# Substitutions in a minibinder against an Agrobacterium toxin

The surface covered by the binder comprised a set of strands bearing hydrophobic and basic side chains, their adjoining loops, a helical aspartate and a loop near the C terminus. It belonged to the toxin component of an Agrobacterium toxin-antitoxin system, which the 94-residue minibinder met with two helices.

Target sequence: MTWKIEYHSDFRTKVADIDPSLRHRIRSFLHEQVAALDDPRKIGANLGNYWRYWESGLRFICDIQDQKRSILVIEIGHLPKKSIAEP

Starting binder sequence: HEGGEGGEEEERDERERLAALQRYNDFMALMRFFKRYLRRARRDGSREEFARARRKFERERDAALRDAERFYADNPAPGFDAEARLREMRRAAR

The predicted pose of the binder on its target:
Amino acid sequence: MTWKIEYHSDFRTKVADIDPSLRHRIRSFLHEQVAALDDPRKIGANLGNYWRYWESGLRFICDIQDQKRSILVIEIGHLPKKSIAEP
Amino acid sequence: HEGGEGGEEEERDERERLAALQRYNDFMALMRFFKRYLRRARRDGSREEFARARRKFERERDAALRDAERFYADNPAPGFDAEARLREMRRAAR
């Protein structure tokens, strides 16, 4: 049983316009890994009622809609790699 | 010899600092989404649609801010100023 990945209208055209390599990584992670989980909340971090996932420096904020069995992506961005420099 | 104890503590501290920074960045990204959402609802929606959107923002803002406050209280990170970041988050959430 798989979850349906949907993109908020704010991002549908933006996803189409982003770099094809980045778009492929987004699709691969969301549609092949997250959507295949029995419980997508098992690997994510919560932000109130929203869930954050990350993959290869990309951050995804999602609304998990149980009744529709859909995961709605509302934000895609980059995460910082390091917090401080080593002396 | 036991070895690795200082390195493990520094790696843990770095992970804690990074997690704290990521939580701040996650919250700010969620607020940017809602500000666009509200701006669109004000511009394009009925008065009722905007009021509903505003109420949803307020509920989700409060829940996310409370999670961040709890996270910082439960997971202090050496060298990370959680109070300053929380002030920024509250200001952005208005």

All structures and changes in binding described here were predicted by computation, and none was measured.

## Round 1: F34→L/A64→L

Applied to the starting design, F34→L/A64→L was predicted to favor binding, and the variant became the current lead. On the first helix, F34 had rested against target Y50, which the smaller leucine only grazed. On the second, position 64 remained in marginal contact with target L47 and G48. Binder L30 gained contact with target I61, while hydrogen bonds to target N46 and N49 were lost. The helices may have settled into a better hydrophobic fit, but neither substitution could be credited alone.

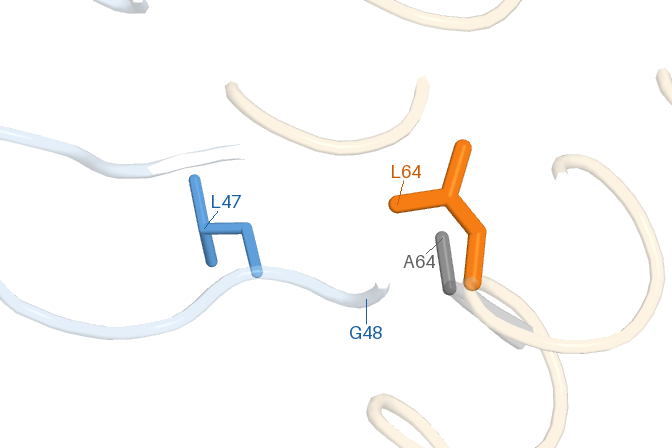
A64→L beside target L47 and G48, with the old side chain in gray, the new one in orange and target residues in blue. Each close-up shows one of several predicted models, with close polar atoms joined by dashes; a bond that most other predictions lack is treated as absent in the text.

## Round 2: R23→F

Owing to R23→F, the modelled complex strengthened, and the substitution was kept. Both side chains lay against target L47 from the first helix, while binder D26 traded its contact with that leucine for packing against target R59. Phenylalanine plausibly helped by removing a positive charge near target R52 while offering the leucine a nonpolar partner.

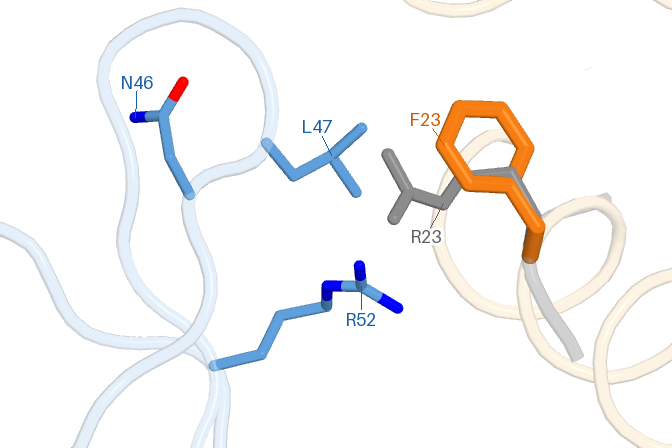
R23→F with target N46, L47 and R52.

## Round 3: L18→Q/F33→R

Under L18→Q/F33→R, the predicted interface became much weaker, and the current lead stood. Early in the first helix, L18 had spanned target P80 through S83, whereas glutamine reached only S83, and binder R17 and L21 also lost contacts with this loop. Further along, R33 kept the phenylalanine's contacts with target H8 and I74 and added hydrogen bonds to both. These probably could not repay the loss of hydrophobic burial, although either substitution might have been responsible.

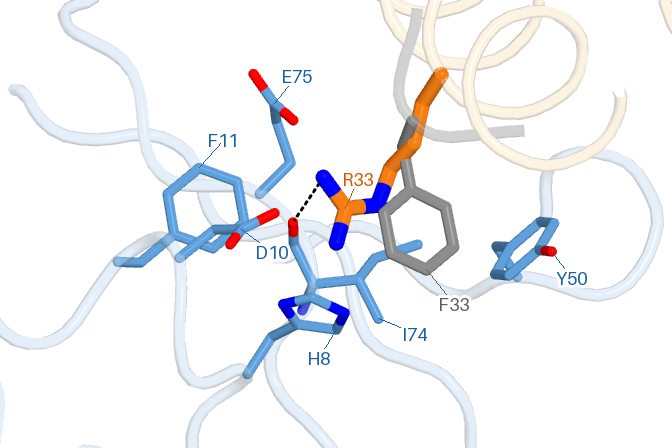
F33→R among target H8, D10, F11, Y50, I74 and E75.

## Round 4: D26→E/F33→M

Introduced into the current lead, D26→E/F33→M was computed to disfavor binding strongly and was discarded. In the middle of the first helix, D26 had formed salt bridges with target R52 and R59; the longer glutamate reached target I61 but lost the bridge to R59. M33 stayed on target I74 while exchanging target H8 for Y50. Poorer charge pairing, loss of the aromatic ring, or both could have explained the decline.

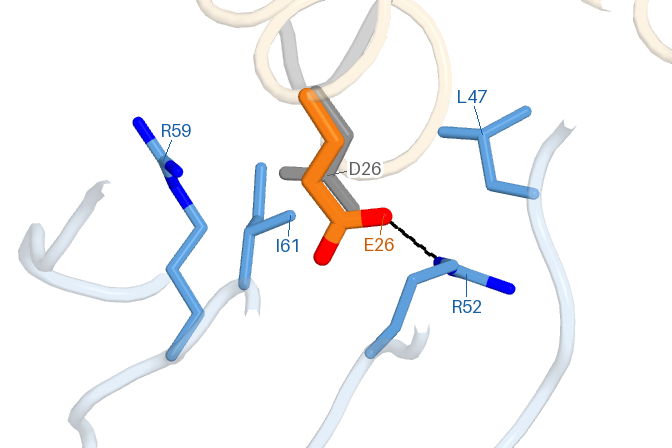
D26→E with target L47, R52, R59 and I61.

## Round 5: F23→Q

With F23→Q, the modelled complex held about as well as before, and F23 stayed. Glutamine gave up target L47 for a hydrogen bond to target R52, while binder F27 took over contact with the leucine. This suggested that the benefit in round 2 came more from removing arginine than from adding a ring.

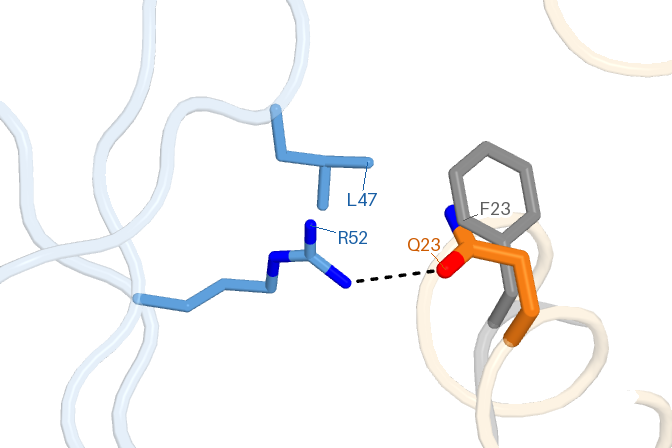
F23→Q beside target L47 and R52.

## Round 6: G79→D

Under G79→D, the computed interface became neither stronger nor weaker, leaving the current lead in place. This binder loop glycine had only brushed target A85, E86 and P87, and aspartate made no lasting contact, so little appeared to be at stake.

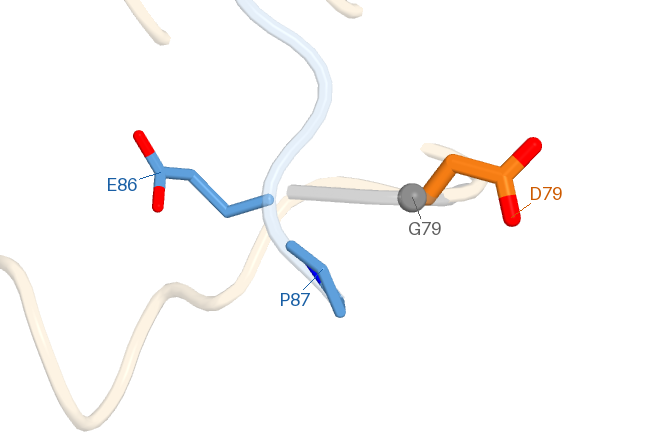
G79→D near target E86 and P87.

## Round 7: D26→K

Applied to the current lead, D26→K was predicted to disfavor binding severely and was rejected. The variant could not be placed reliably on the target, so its contacts were unknown. Since aspartate had paired with target R52 and R59, lysine most likely turned attraction into repulsion.

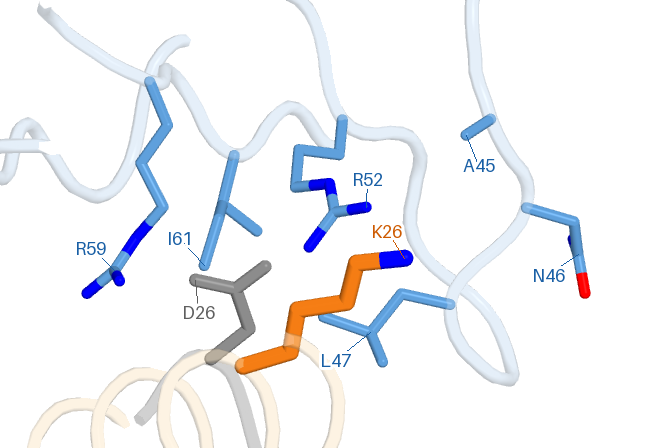
D26→K with target residues including L47, R52 and R59.

## Round 8: F80→Y

After F80→Y, the predicted complex stayed much as it had been, and the substitution was not retained. Neither ring engaged the target consistently from this binder loop, which presumably left the added hydroxyl with nothing to contribute.

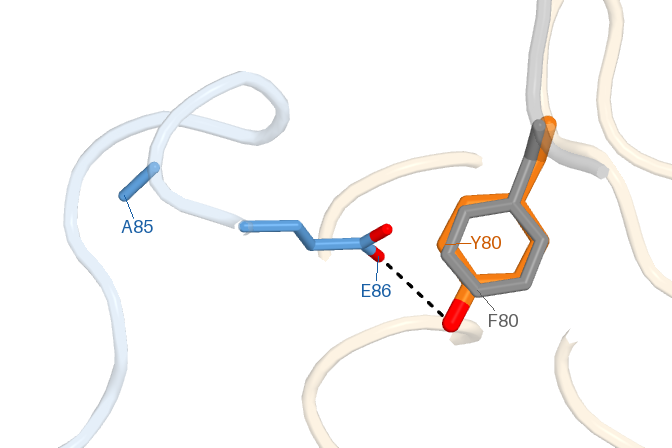
F80→Y with target A85 and E86.

## Round 9: P78→M

Under P78→M, the modelled interface neither gained nor lost appreciable strength, and proline remained. In the same binder loop, both the rigid proline and the flexible methionine lacked a persistent partner on the target.

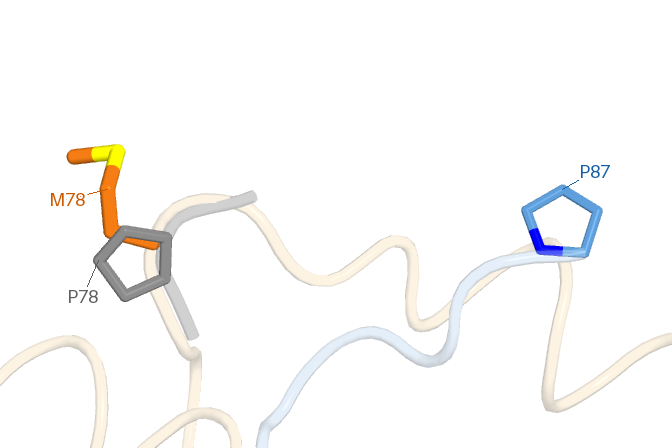
P78→M with target P87.

## Round 10: F23→R/D62→Q

Made in the current lead, F23→R/D62→Q disfavored predicted binding and was dropped. Arginine still lay against target L47 and added a hydrogen bond to the backbone of target N46, but binder L34 and E60 each lost an interaction with target Y50. Position 62, on the second helix, had no stable target contact in either form. Given round 2, the restored positive charge at position 23 was the likelier cause.

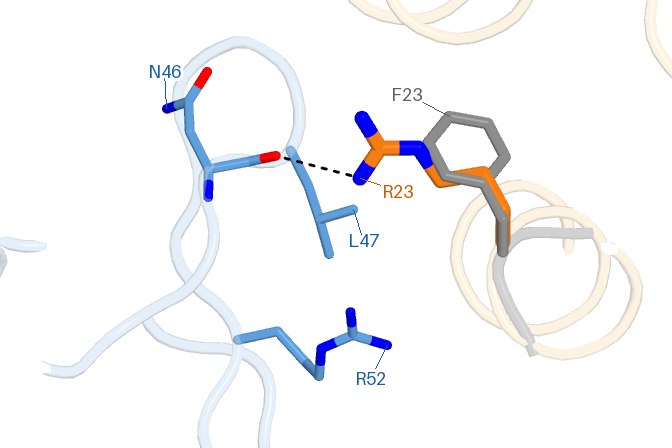
F23→R beside target N46, L47 and R52.

## Round 11: L18→W

With L18→W, the complex was expected to remain about as stable as before, so leucine was kept. In place of the leucine's contacts along target P80 through S83, tryptophan leaned on target L79 and K82 and hydrogen-bonded to the backbone of target P80. Binder E14 and R17 lost hydrogen bonds to target S83, and the gains and losses may have balanced.

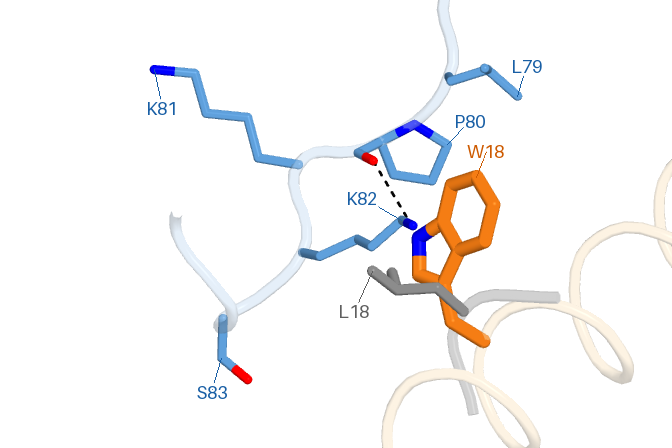
L18→W along target L79 through S83.

## Round 12: E60→D

Under E60→D, the predicted interface became stronger, and this variant took over as the current lead. From the second helix, glutamate had both touched and hydrogen-bonded to target Y50. Aspartate preserved these interactions and added a hydrogen bond to target N49, while binder D26 regained contact with target L47. Being one methylene shorter, it seemed to position the carboxylate better for both polar partners.

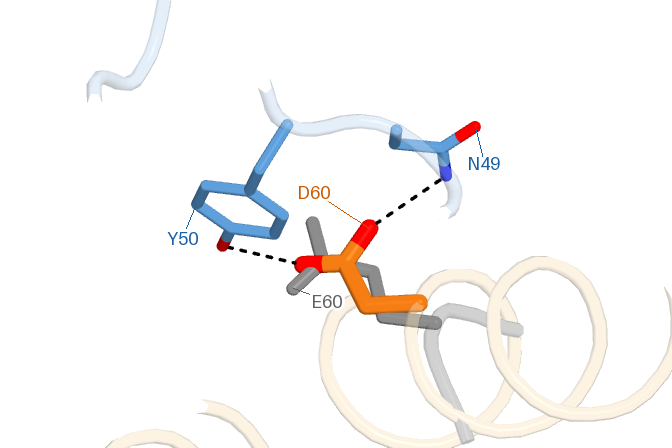
E60→D beside target N49 and Y50.

## Round 13: D60→F

Applied to the new lead, D60→F was computed to disfavor binding, and aspartate stayed. Phenylalanine lay against target N49 and Y50 but formed neither hydrogen bond, and binder A63 lost contact with target G48. Nonpolar contact was apparently a poor replacement for polar pairing here.

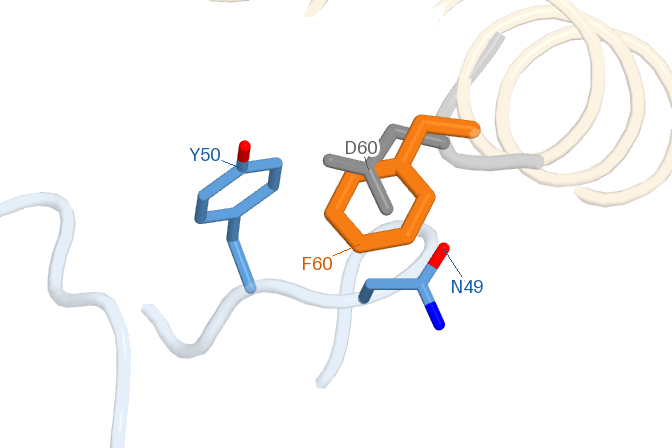
D60→F beside target N49 and Y50.

## Round 14: Q22→N

Following Q22→N, the modelled complex held as before, and the current lead was unchanged. On the first helix, glutamine had touched target L79 and P80, whereas the shorter asparagine reached only P80. The contact with target L79 therefore seemed dispensable.

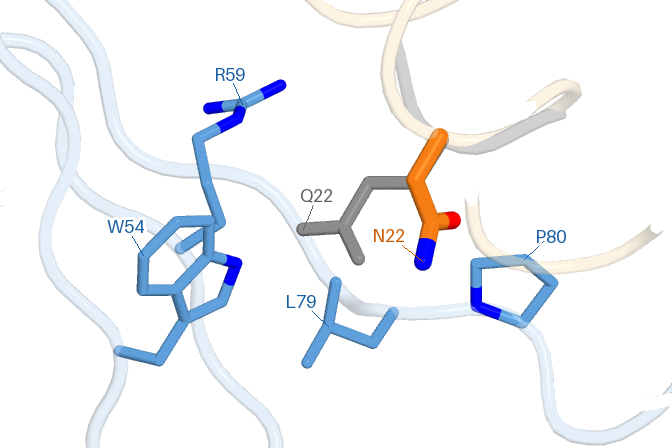
Q22→N with target W54, R59, L79 and P80.

## Round 15: R17→T

Under R17→T, the computed interface was about equally strong, and the substitution was not adopted. Arginine had reached from the first helix to touch and hydrogen-bond to target S83. Threonine found no regular partner, and binder E14 and L18 also lost interactions with that serine, suggesting that it contributed little.

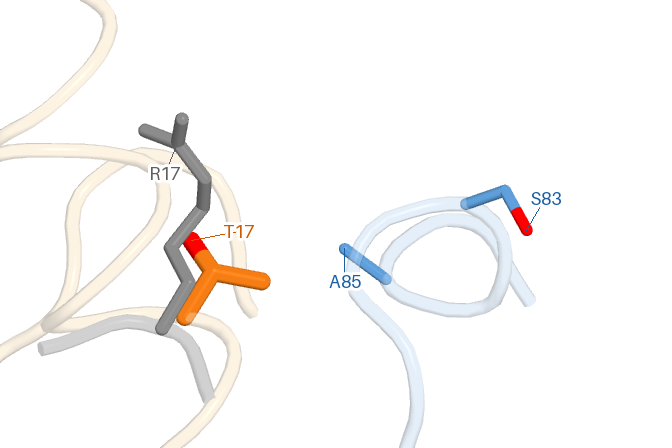
R17→T with target S83 and A85.

## Round 16: Q22→N/D44→N

Applied to the current lead, Q22→N/D44→N was predicted to be binding-neutral and was not carried forward. N22 again kept target P80 and lost target L79. Position 44, late in the first helix, had no sustained target contact with or without its charge.

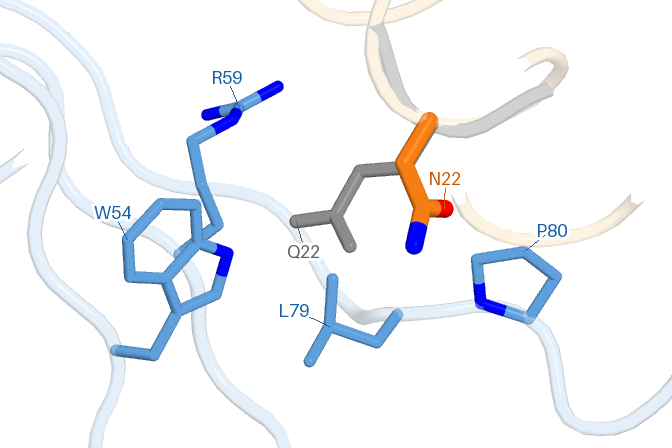
Q22→N, from the paired substitution, with target W54, R59, L79 and P80.

## The resulting design and the target's preferences

The best design overall came from round 12. It carried R23→F/F34→L/E60→D/A64→L and was predicted to bind far better than the starting design.

Final binder sequence: HEGGEGGEEEERDERERLAALQFYNDFMALMRFLKRYLRRARRDGSREEFARARRKFERDRDALLRDAERFYADNPAPGFDAEARLREMRRAAR

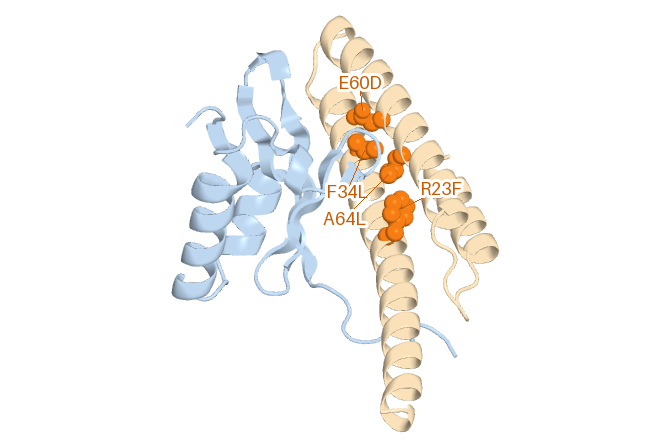
The whole final complex, with the target in pale blue, the binder in pale orange and side chains that differ from the start as orange spheres.

The predictions favored short acidic side chains at two binder positions: D26, paired with target R52 and R59, and D60, hydrogen-bonded to target N49 and Y50. Around them, the best design placed hydrophobic F23, L30, L34 and L64 over the target patch formed by L47, G48, Y50 and I61, although neutral glutamine served about as well at position 23. Binder F33 covered target H8 and I74, and either leucine or tryptophan at position 18 suited the target's C-terminal loop. Binder R36 and R40 formed salt bridges with target D10, but were never varied.

The predictions disfavored positive charge at binder position 23 and especially at 26, and phenylalanine at 60. They also argued for preserving F33 and a hydrophobic residue at 18, though that evidence came from paired substitutions. The changes tried at binder positions 17, 22, 44 and 78 through 80 made little difference to expected binding.